Client: The target is the KANL3/Tex30 alpha/beta hydrolase-like domain-containing protein.

Target sequence: MRGQIILSHGADTGPDATKVSLLAEHAETLGWRAIRPDYRREDALGLAAAVPGRLEKLCATIDACAEPPVLAGSSLGAFVSALASCRRKVAGLFLLATPTAIPGYAQPLDLATDVPSLFIHGWRDAICPLEALLGFAGNRRLPLLILDDDHRLGASLPTLAAQLQLFLDTRA

Starting minibinder: MSSSSSIVLFLDFSSSASSPRRRRGRESLERALSRSVGPRQRRILELVLERFDDNGDLAASAAVRAFR

This is the structural model for those sequences.
């Protein structure tokens, strides 16, 4: 086993959602142990209200890993994964369709400065406009891959899998 | 499956600040802006130029090819 990866699903879905399931299965084929926390109970409270419980659950999942895990996440899952890196040591951040703020939640997007990170975003994303993430990633000098896709990144699944492989190969 | 053809732009800020490749990247982005792109795509490319050219340190990426 090369390491552990925790994949956090987006809002209004679950651990079996297409992106996190596909990437979890792909990571397993690459020799990584994939963990997919279920945030549906937390999400039932509402978008902003879900963040504290999601963060608590994610941090507990990180604490159960023998080594710092890679965190992957989509949308709300990406936002919470980034915040978790400020509270726990992690091996990397693989962040899809990341919002820079959650309406109703006071803490904006933040992440640890010493953690290898990759943002992946569709430039037709109408839910989380790229312009905000471009500003954040540029100011922090963090890598950002822009795809010809929307918020779901559904046309880009093979690209996401290939990028995850490259990302994980540089962590082991 | 044309995974690489869906890439618009890759902003990799780990490249050397003084790289000659960075200056060519700027010229390629400016050339892409002179082409027929949609208004939102143009605005995004302009934002890239504004944020990453303030010290002459913009690195070219494979995604610029998407506008050829």
């Amino acid at each position: 086993m090369r390491g552990q990866i925790i994949l956090s699903h987006g809002a209004d879905t679950g651990p079996d959602a297409t992106k996190v399931s596909l990437l979890a299965e792909h990571a397993e084929t690459l020799g990584w142990r994939a963990i997919r926390p279920d945030y549906r109970r937390e999400d039932a409270l509402g978008l902003a209200a879900a963040v504290p419980g999601r963060l608590e659950k994610l941090c507990a999942t990180i604490d159960a890993c023998a080594e710092p895990p890679v965190l992957a996440g989509s949308s709300l899952g990406a936002f919470v994964s980034a915040l978790a890196s400020c509270r726990r040591k992690v091996a990397g951040l693989f962040l899809l369709a990341t919002p820079t703020a959650i309406p109703g939640y006071a803490q904006p997007l933040d992440l640890a400065t010493d953690v290898p990170s990759l943002f992946i975003h569709g430039w037709r994303d109408a839910i989380c406009p790229l312009e905000a993430l471009l500003g954040f990633a540029g100011n922090r000098r963090l890598p950002l891959l822009i795809l010809d896709d929307d918020h779901r990144l559904g046309a880009s699944l093979p690209t996401l899998a290939a990028q995850l492989q490259l990302f994980l190969d540089t962590r082991a | 499956m044309s995974s690489s053809s869906s890439i618009v732009l890759f902003l990799d800020f780990s490249s050397s600040a003084s790289s000659p490749r960075r200056r060519r990247g700027r010229e390629s982005l400016e050339r892409a802006l002179s082409r027929s792109v949609g208004p939102r795509q143009r605005r995004i490319l302009e934002l890239v130029l504004e944020r990453f050219d303030d010290n002459g340190d913009l690195a070219a990426s494979a995604a610029v090819r998407a506008f050829r």

Consultant: All the structures and binding outcomes here come from computation, and none is a measurement.

Client: Is the mutant with N55D in the binder going to bind worse?

Consultant: No, it is predicted to bind better and becomes the incumbent, the design that subsequent swaps build on. This loop position only grazes target R141 before and after, but a negative charge plausibly suits that arginine. Contacts also shift elsewhere, so the cause is uncertain.

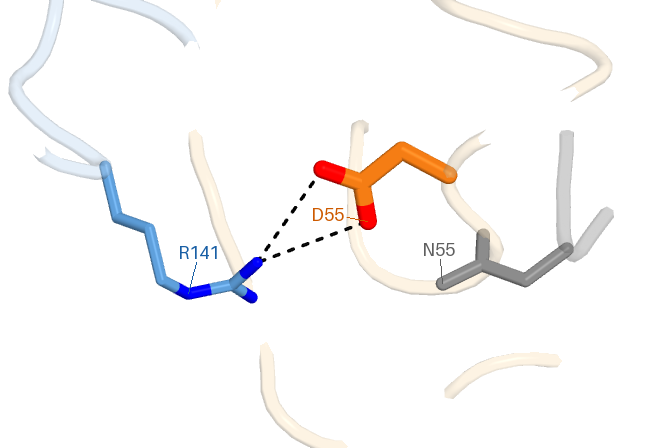
N55D beside target R141, with the old side chain gray, the new one orange and target residues blue. Dashes in these pictures mark polar contacts in a single prediction; only those that persist from model to model count as bonds in the text.

Client: True or false: compared with the incumbent, I7M changes binding very little.

Consultant: True in the prediction, so the incumbent stays. In the binder's first strand, I7 rests against target L145, L147 and T159, whereas M7 lies against target W123 and hydrogen-bonds to it through the backbone. The strand loses backbone bonds to target I146 and D148, so gains and losses may cancel.

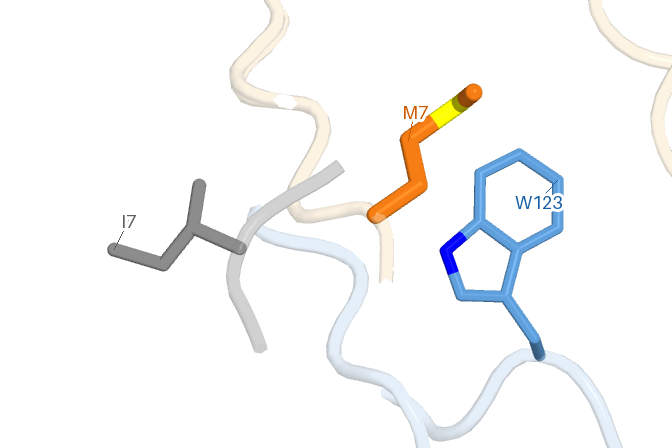
I7M near target W123.

Client: Does R51E do anything to binding at all?

Consultant: Yes, it weakens predicted binding and is dropped. R51, in the binder's second helix, touches target G138 and hydrogen-bonds to target N139. Glutamate is shorter and oppositely charged, and may not replace those contacts, but the mutant has no reliable pose to inspect.

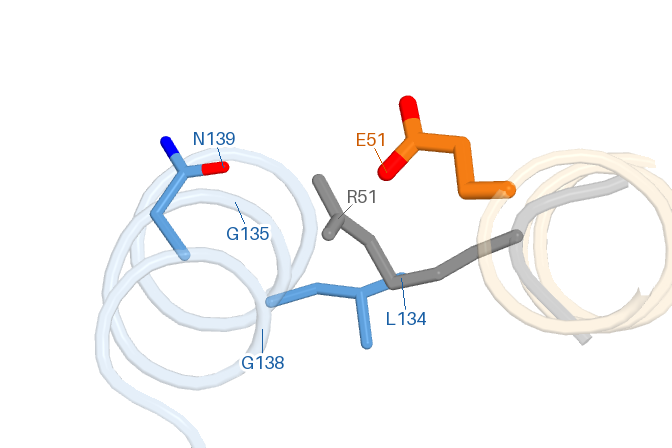
R51E with target L134, G135, G138 and N139.

Client: Do F10L, F13Y and D57R together sacrifice binding strength?

Consultant: No, predicted strength improves, and all three carry forward. On the binder's strand, L10 keeps only target L145 from phenylalanine's wider set of contacts, while Y13 stays against target R141 and trades G138 for L142. In the loop, R57 replaces a salt bridge to target R141 with a nearby like charge, which would normally hurt. The contacts don't explain the gain, and no single swap can take credit.

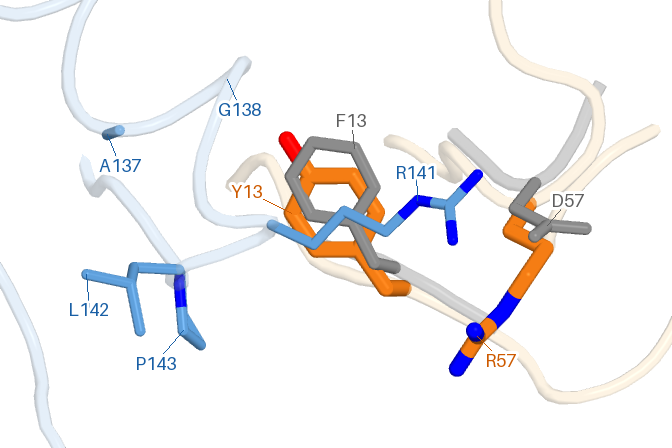
F13Y and D57R near target G138, R141 and L142.

Client: Do Q41E, V48I and R51H disrupt association with the target?

Consultant: Yes, predicted association is badly disrupted, so none is kept. These helix positions still touch target W123, L134 and G138 respectively, but H51 lacks arginine's hydrogen bond to target N139, and binder I7 loses target L147 and T159. Those losses may contribute, despite a new salt bridge from binder R43 to target E131.

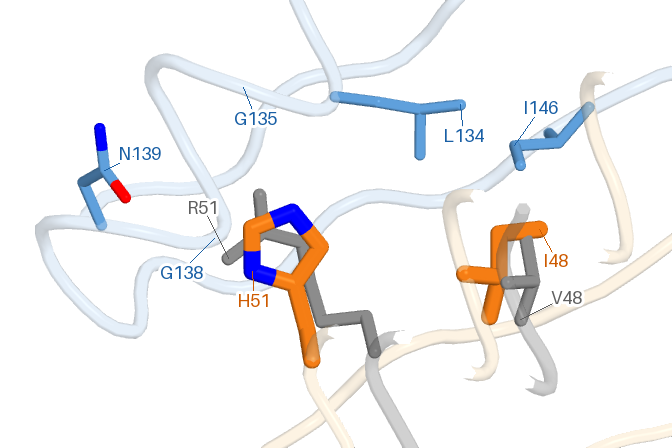
R51H and V48I near target L134, G138 and N139.

Client: Can you tell me whether F67W damages the interface?

Consultant: Yes, modelled binding suffers, and the incumbent stands. Near the binder's end, F67 touches target W123 and D148. Tryptophan keeps only W123, and binder R51 leaves target G138, so the larger ring may fit less well.

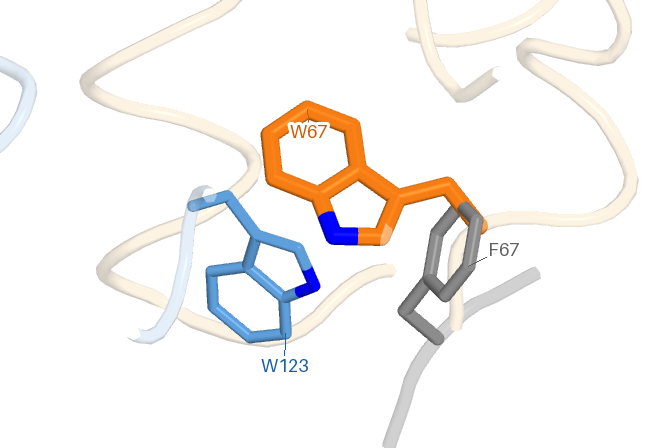
F67W beside target W123.

Client: Will the mutant with I7V, Y13S, I44A and F67L bind worse?

Consultant: Yes, far worse by prediction, with no dependable pose, and it is discarded. Each swap shrinks a binder side chain that touches the target: I7 at L145 and L147, Y13 at R141 and L142, I44 at L130 and E131, and F67 at W123. The combined loss of packing may be too much.

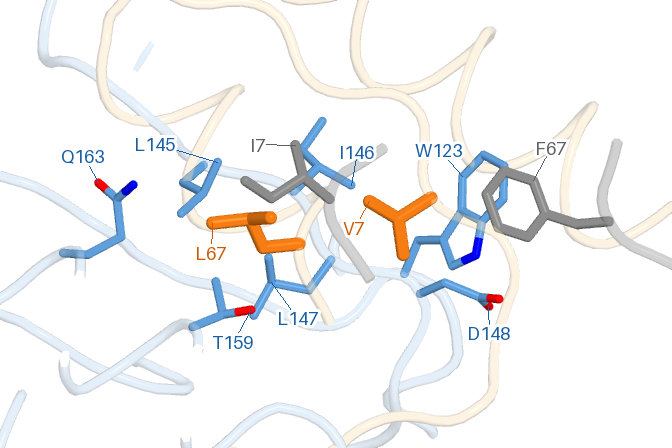
I7V and F67L on the earlier design's pose, near target W123, L145, L147 and D148.

Client: True or false: S3T, S6Q, R51P and F67M make little difference.

Consultant: False; predicted binding deteriorates sharply, the pose is uncertain, and all four are dropped. Binder S3 only brushes target A155, but S6 pairs its backbone with target D148, R51 bonds to target N139, and F67 meets target W123. Proline tends to break helices, making R51P a suspect, though it isn't isolated.

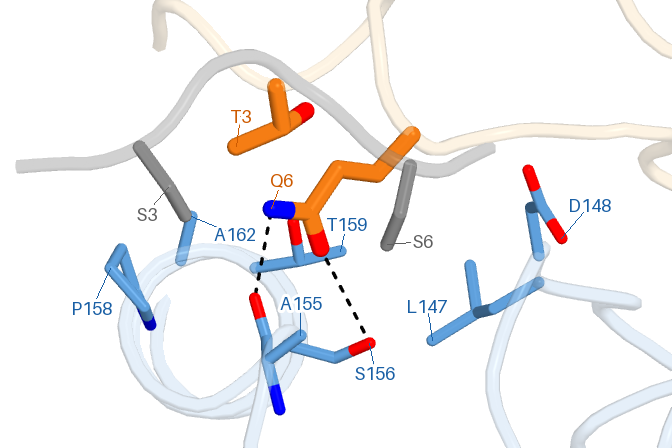
S6Q and S3T near target L147, D148 and A155.

Client: Does Q41R alone affect binding?

Consultant: Yes, it greatly weakens computed binding and is rejected. Q41 lies against target W123 from the binder's helix. Arginine's length and positive charge may be unwelcome next to target R124, although no trustworthy pose confirms that.

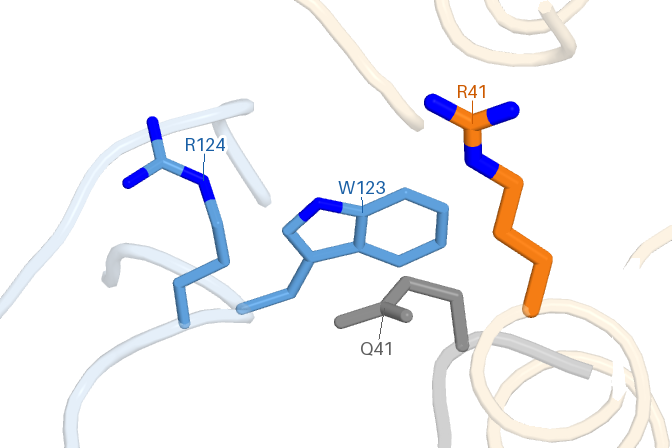
Q41R with target W123 and R124.

Client: Does Y13K cost binding strength?

Consultant: Yes, a great deal of predicted strength, so Y13 stays. Its ring lies against target R141 and L142. Lysine yields no convincing pose, perhaps because it removes that flat surface and brings another positive charge toward the arginine.

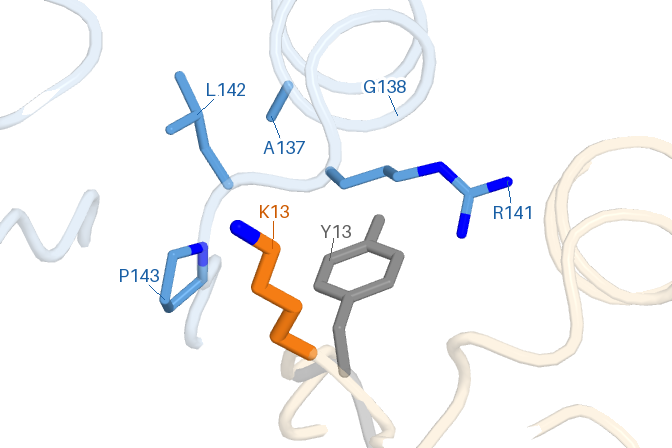
Y13K near target R141, L142 and P143.

Client: Do S5A, I7V, D12W and S14E disrupt association?

Consultant: No, predicted association is promoted, and this becomes the incumbent. Along the binder's strand, V7 meets target W123 instead of L145, L147 and T159, while W12 only skims target P143, which D12 rested against. A5 and E14 make no lasting contact, and the hydrogen bonds from binder S6 and R51 disappear. The gain has no clear source, but V7 is evidently tolerated in this company.

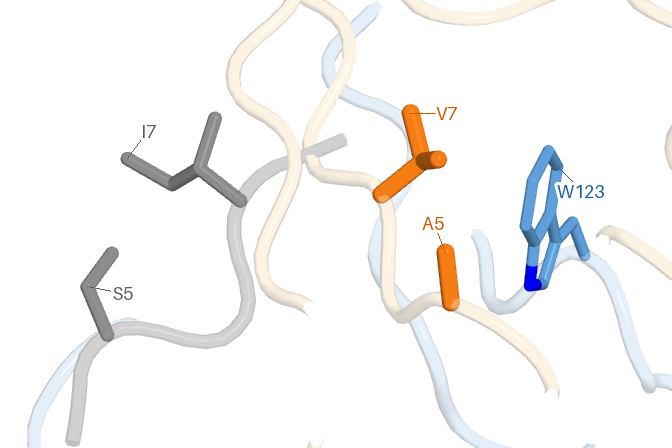
I7V and S5A, with target W123.

Client: Would L11Y, Y13F, L45F and R57G damage the interface?

Consultant: Yes, binding is expected to suffer heavily, and the incumbent remains. Binder L11 pairs with target L144, L45 touches target W123, and Y13 and R57 adjoin target R141. Bulky rings at 11 and 45 could crowd the interface, but without a credible pose the blame stays shared.

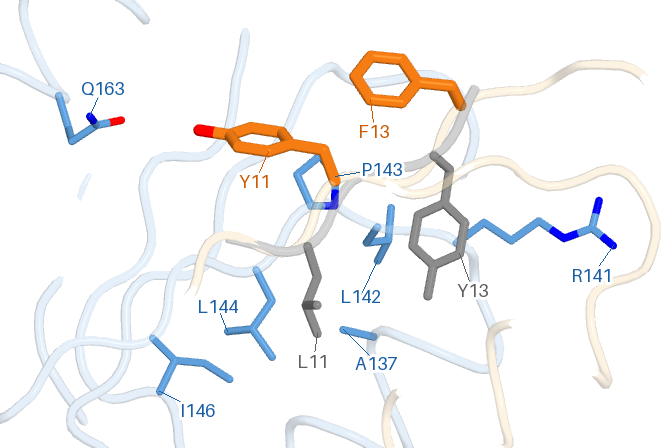
L11Y and Y13F near target R141, L142, L144 and I146.

Client: Does the mutant with R40K, L45H and R68M bind worse?

Consultant: Yes, much worse in the model, so it is set aside. In the binder's helix, R40 forms a salt bridge with target E131, which K40 scarcely reaches despite keeping the charge. H45 loses leucine's contact with target W123, and position 68 has no steady contact either way. The two helix losses are the likeliest causes.

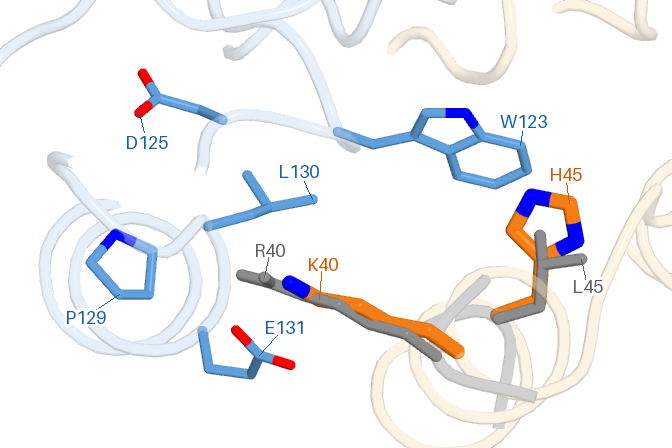
R40K and L45H near target W123, D125 and E131.

Client: True or false: V8T leaves binding much as it is.

Consultant: False; predicted binding improves, making this the incumbent. Binder V8 rests on target L147, whereas the similarly shaped but more polar T8 only brushes target L145, I146 and L147. Nearby, binder V7 gains a backbone hydrogen bond to target W123, L9 gains contact with that tryptophan, and W12 settles against target P143. The benefit may come from a better seated strand.

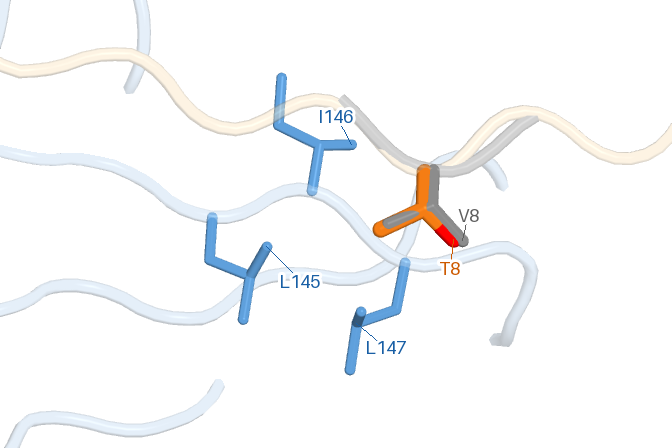
V8T beside target L145, I146 and L147.

Client: Do L9I, L11F and L45Q do anything to binding?

Consultant: Yes, they weaken it severely in the prediction, leaving no reliable pose, and are dropped. Binder L9 and L11 make backbone bonds to target I146 and L144, while L9 and L45 both touch target W123. Reshaping the strand's leucines and making the helix's leucine polar could spoil this hydrophobic fit.

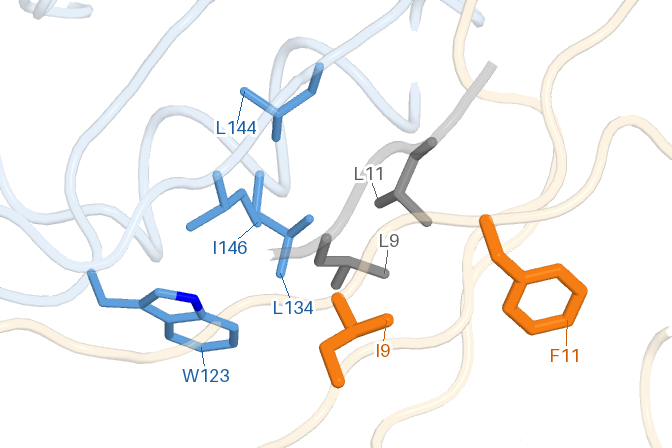
L9I and L11F on the earlier design's pose, with target W123, L134, L144 and I146.

Client: Do S16R, Q41R, A63K and A66L sacrifice strength?

Consultant: Yes, predicted strength falls steeply, the pose is unresolved, and none is retained. Of these binder positions, only Q41 steadily touches the target, at W123. Q41R is very harmful alone in an earlier design, so it may suffice to explain this.

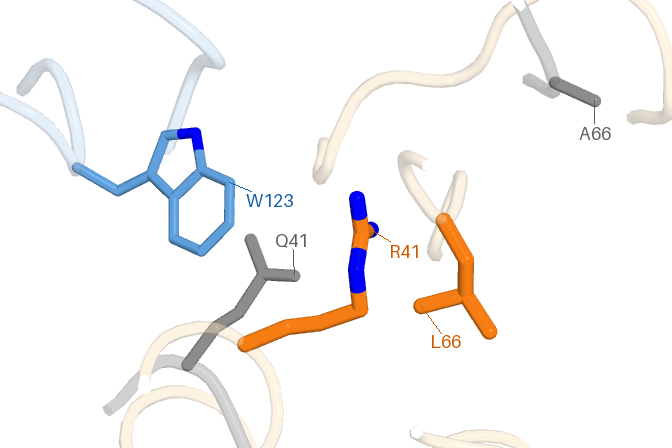
Q41R and A66L, with target W123.

Client: Does A60V disrupt association?

Consultant: No, modelled association is about the same, and the incumbent is unchanged. Position 60, in the binder's second strand, has no steady target contact with either residue, which fits a neutral result.

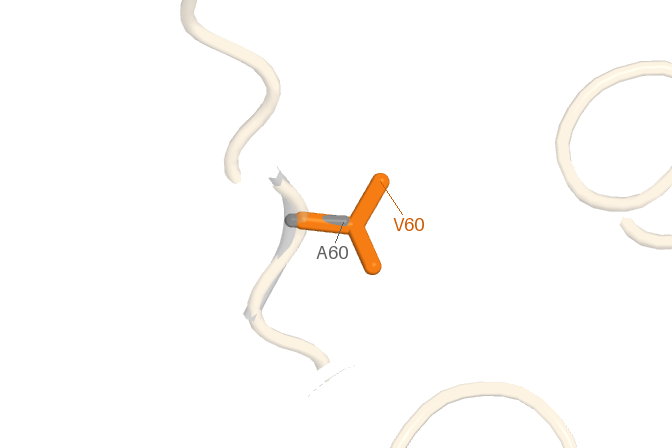
A60V, with no target residue close enough to draw.

Client: Could you say whether V7E, L10F, L45I and R57N damage the interface?

Consultant: Yes, predicted binding suffers greatly, so they are rejected. Binder V7 and L45 touch target W123, L10 touches target L145, and R57 sits near target R141. Putting a charge against the tryptophan at position 7 may be costly, but no dependable pose or lone swap settles it.

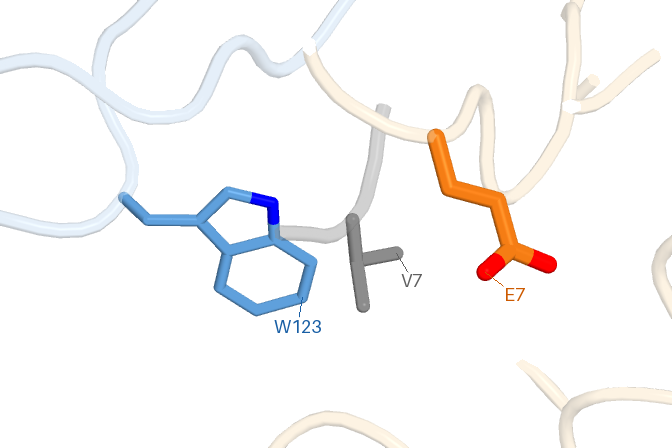
V7E on the earlier design's pose, beside target W123.

Client: Is the L10Q mutant going to bind worse?

Consultant: No, about equally by prediction, so the incumbent stays. Glutamine still lies against target L145, though binder W12 loses target P143. This strand position apparently tolerates a polar side chain.

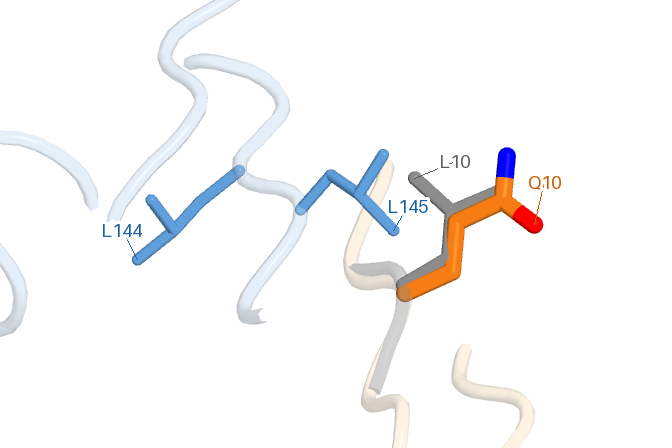
L10Q with target L144 and L145.

Client: Which design is best overall?

Consultant: The one carrying S5A, I7V, V8T, F10L, D12W, F13Y, S14E, N55D and D57R. It is predicted to bind far better than the start, with a confidently modelled interface.

Final sequence: MSSSASVTLLLWYESSASSPRRRRGRESLERALSRSVGPRQRRILELVLERFDDDGRLAASAAVRAFR

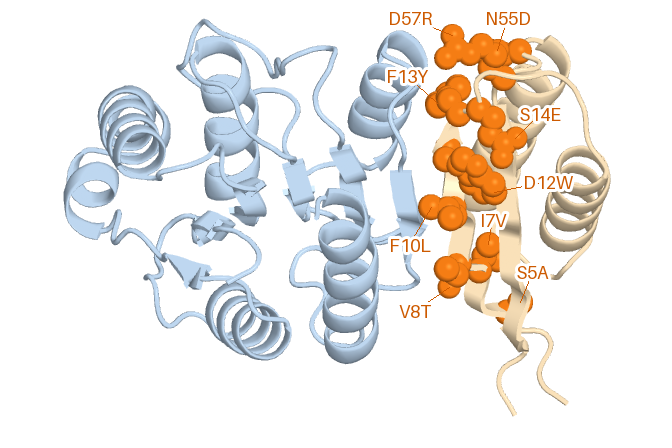
The final complex, with the target pale blue, the binder pale orange and side chains that differ from the start as orange spheres.

Client: What does this target want from a binder?

Consultant: The predictions favor a strand that pairs with the target's strand, through backbone bonds from binder L9 to target I146 and binder L11 to target L144. They favor uncharged side chains around target W123, supplied by binder V7, L9, Q41 and L45. Along the helix, binder R40 bridges to target E131, while hydrophobic I44 and V48 cover target L130 and L134. Near target R141, they favor a ring at binder position 13 and aspartate at 55, which forms a salt bridge in the final design. Threonine is preferred to valine at binder position 8, and positions 10 and 60 allow some variation.

The clearest binder swaps to avoid are Q41R and Y13K, followed by R51E and F67W, each predicted to weaken binding alone. Replacing R40 or the leucines at 9, 11 and 45 also looks risky, though that evidence comes only from combined swaps.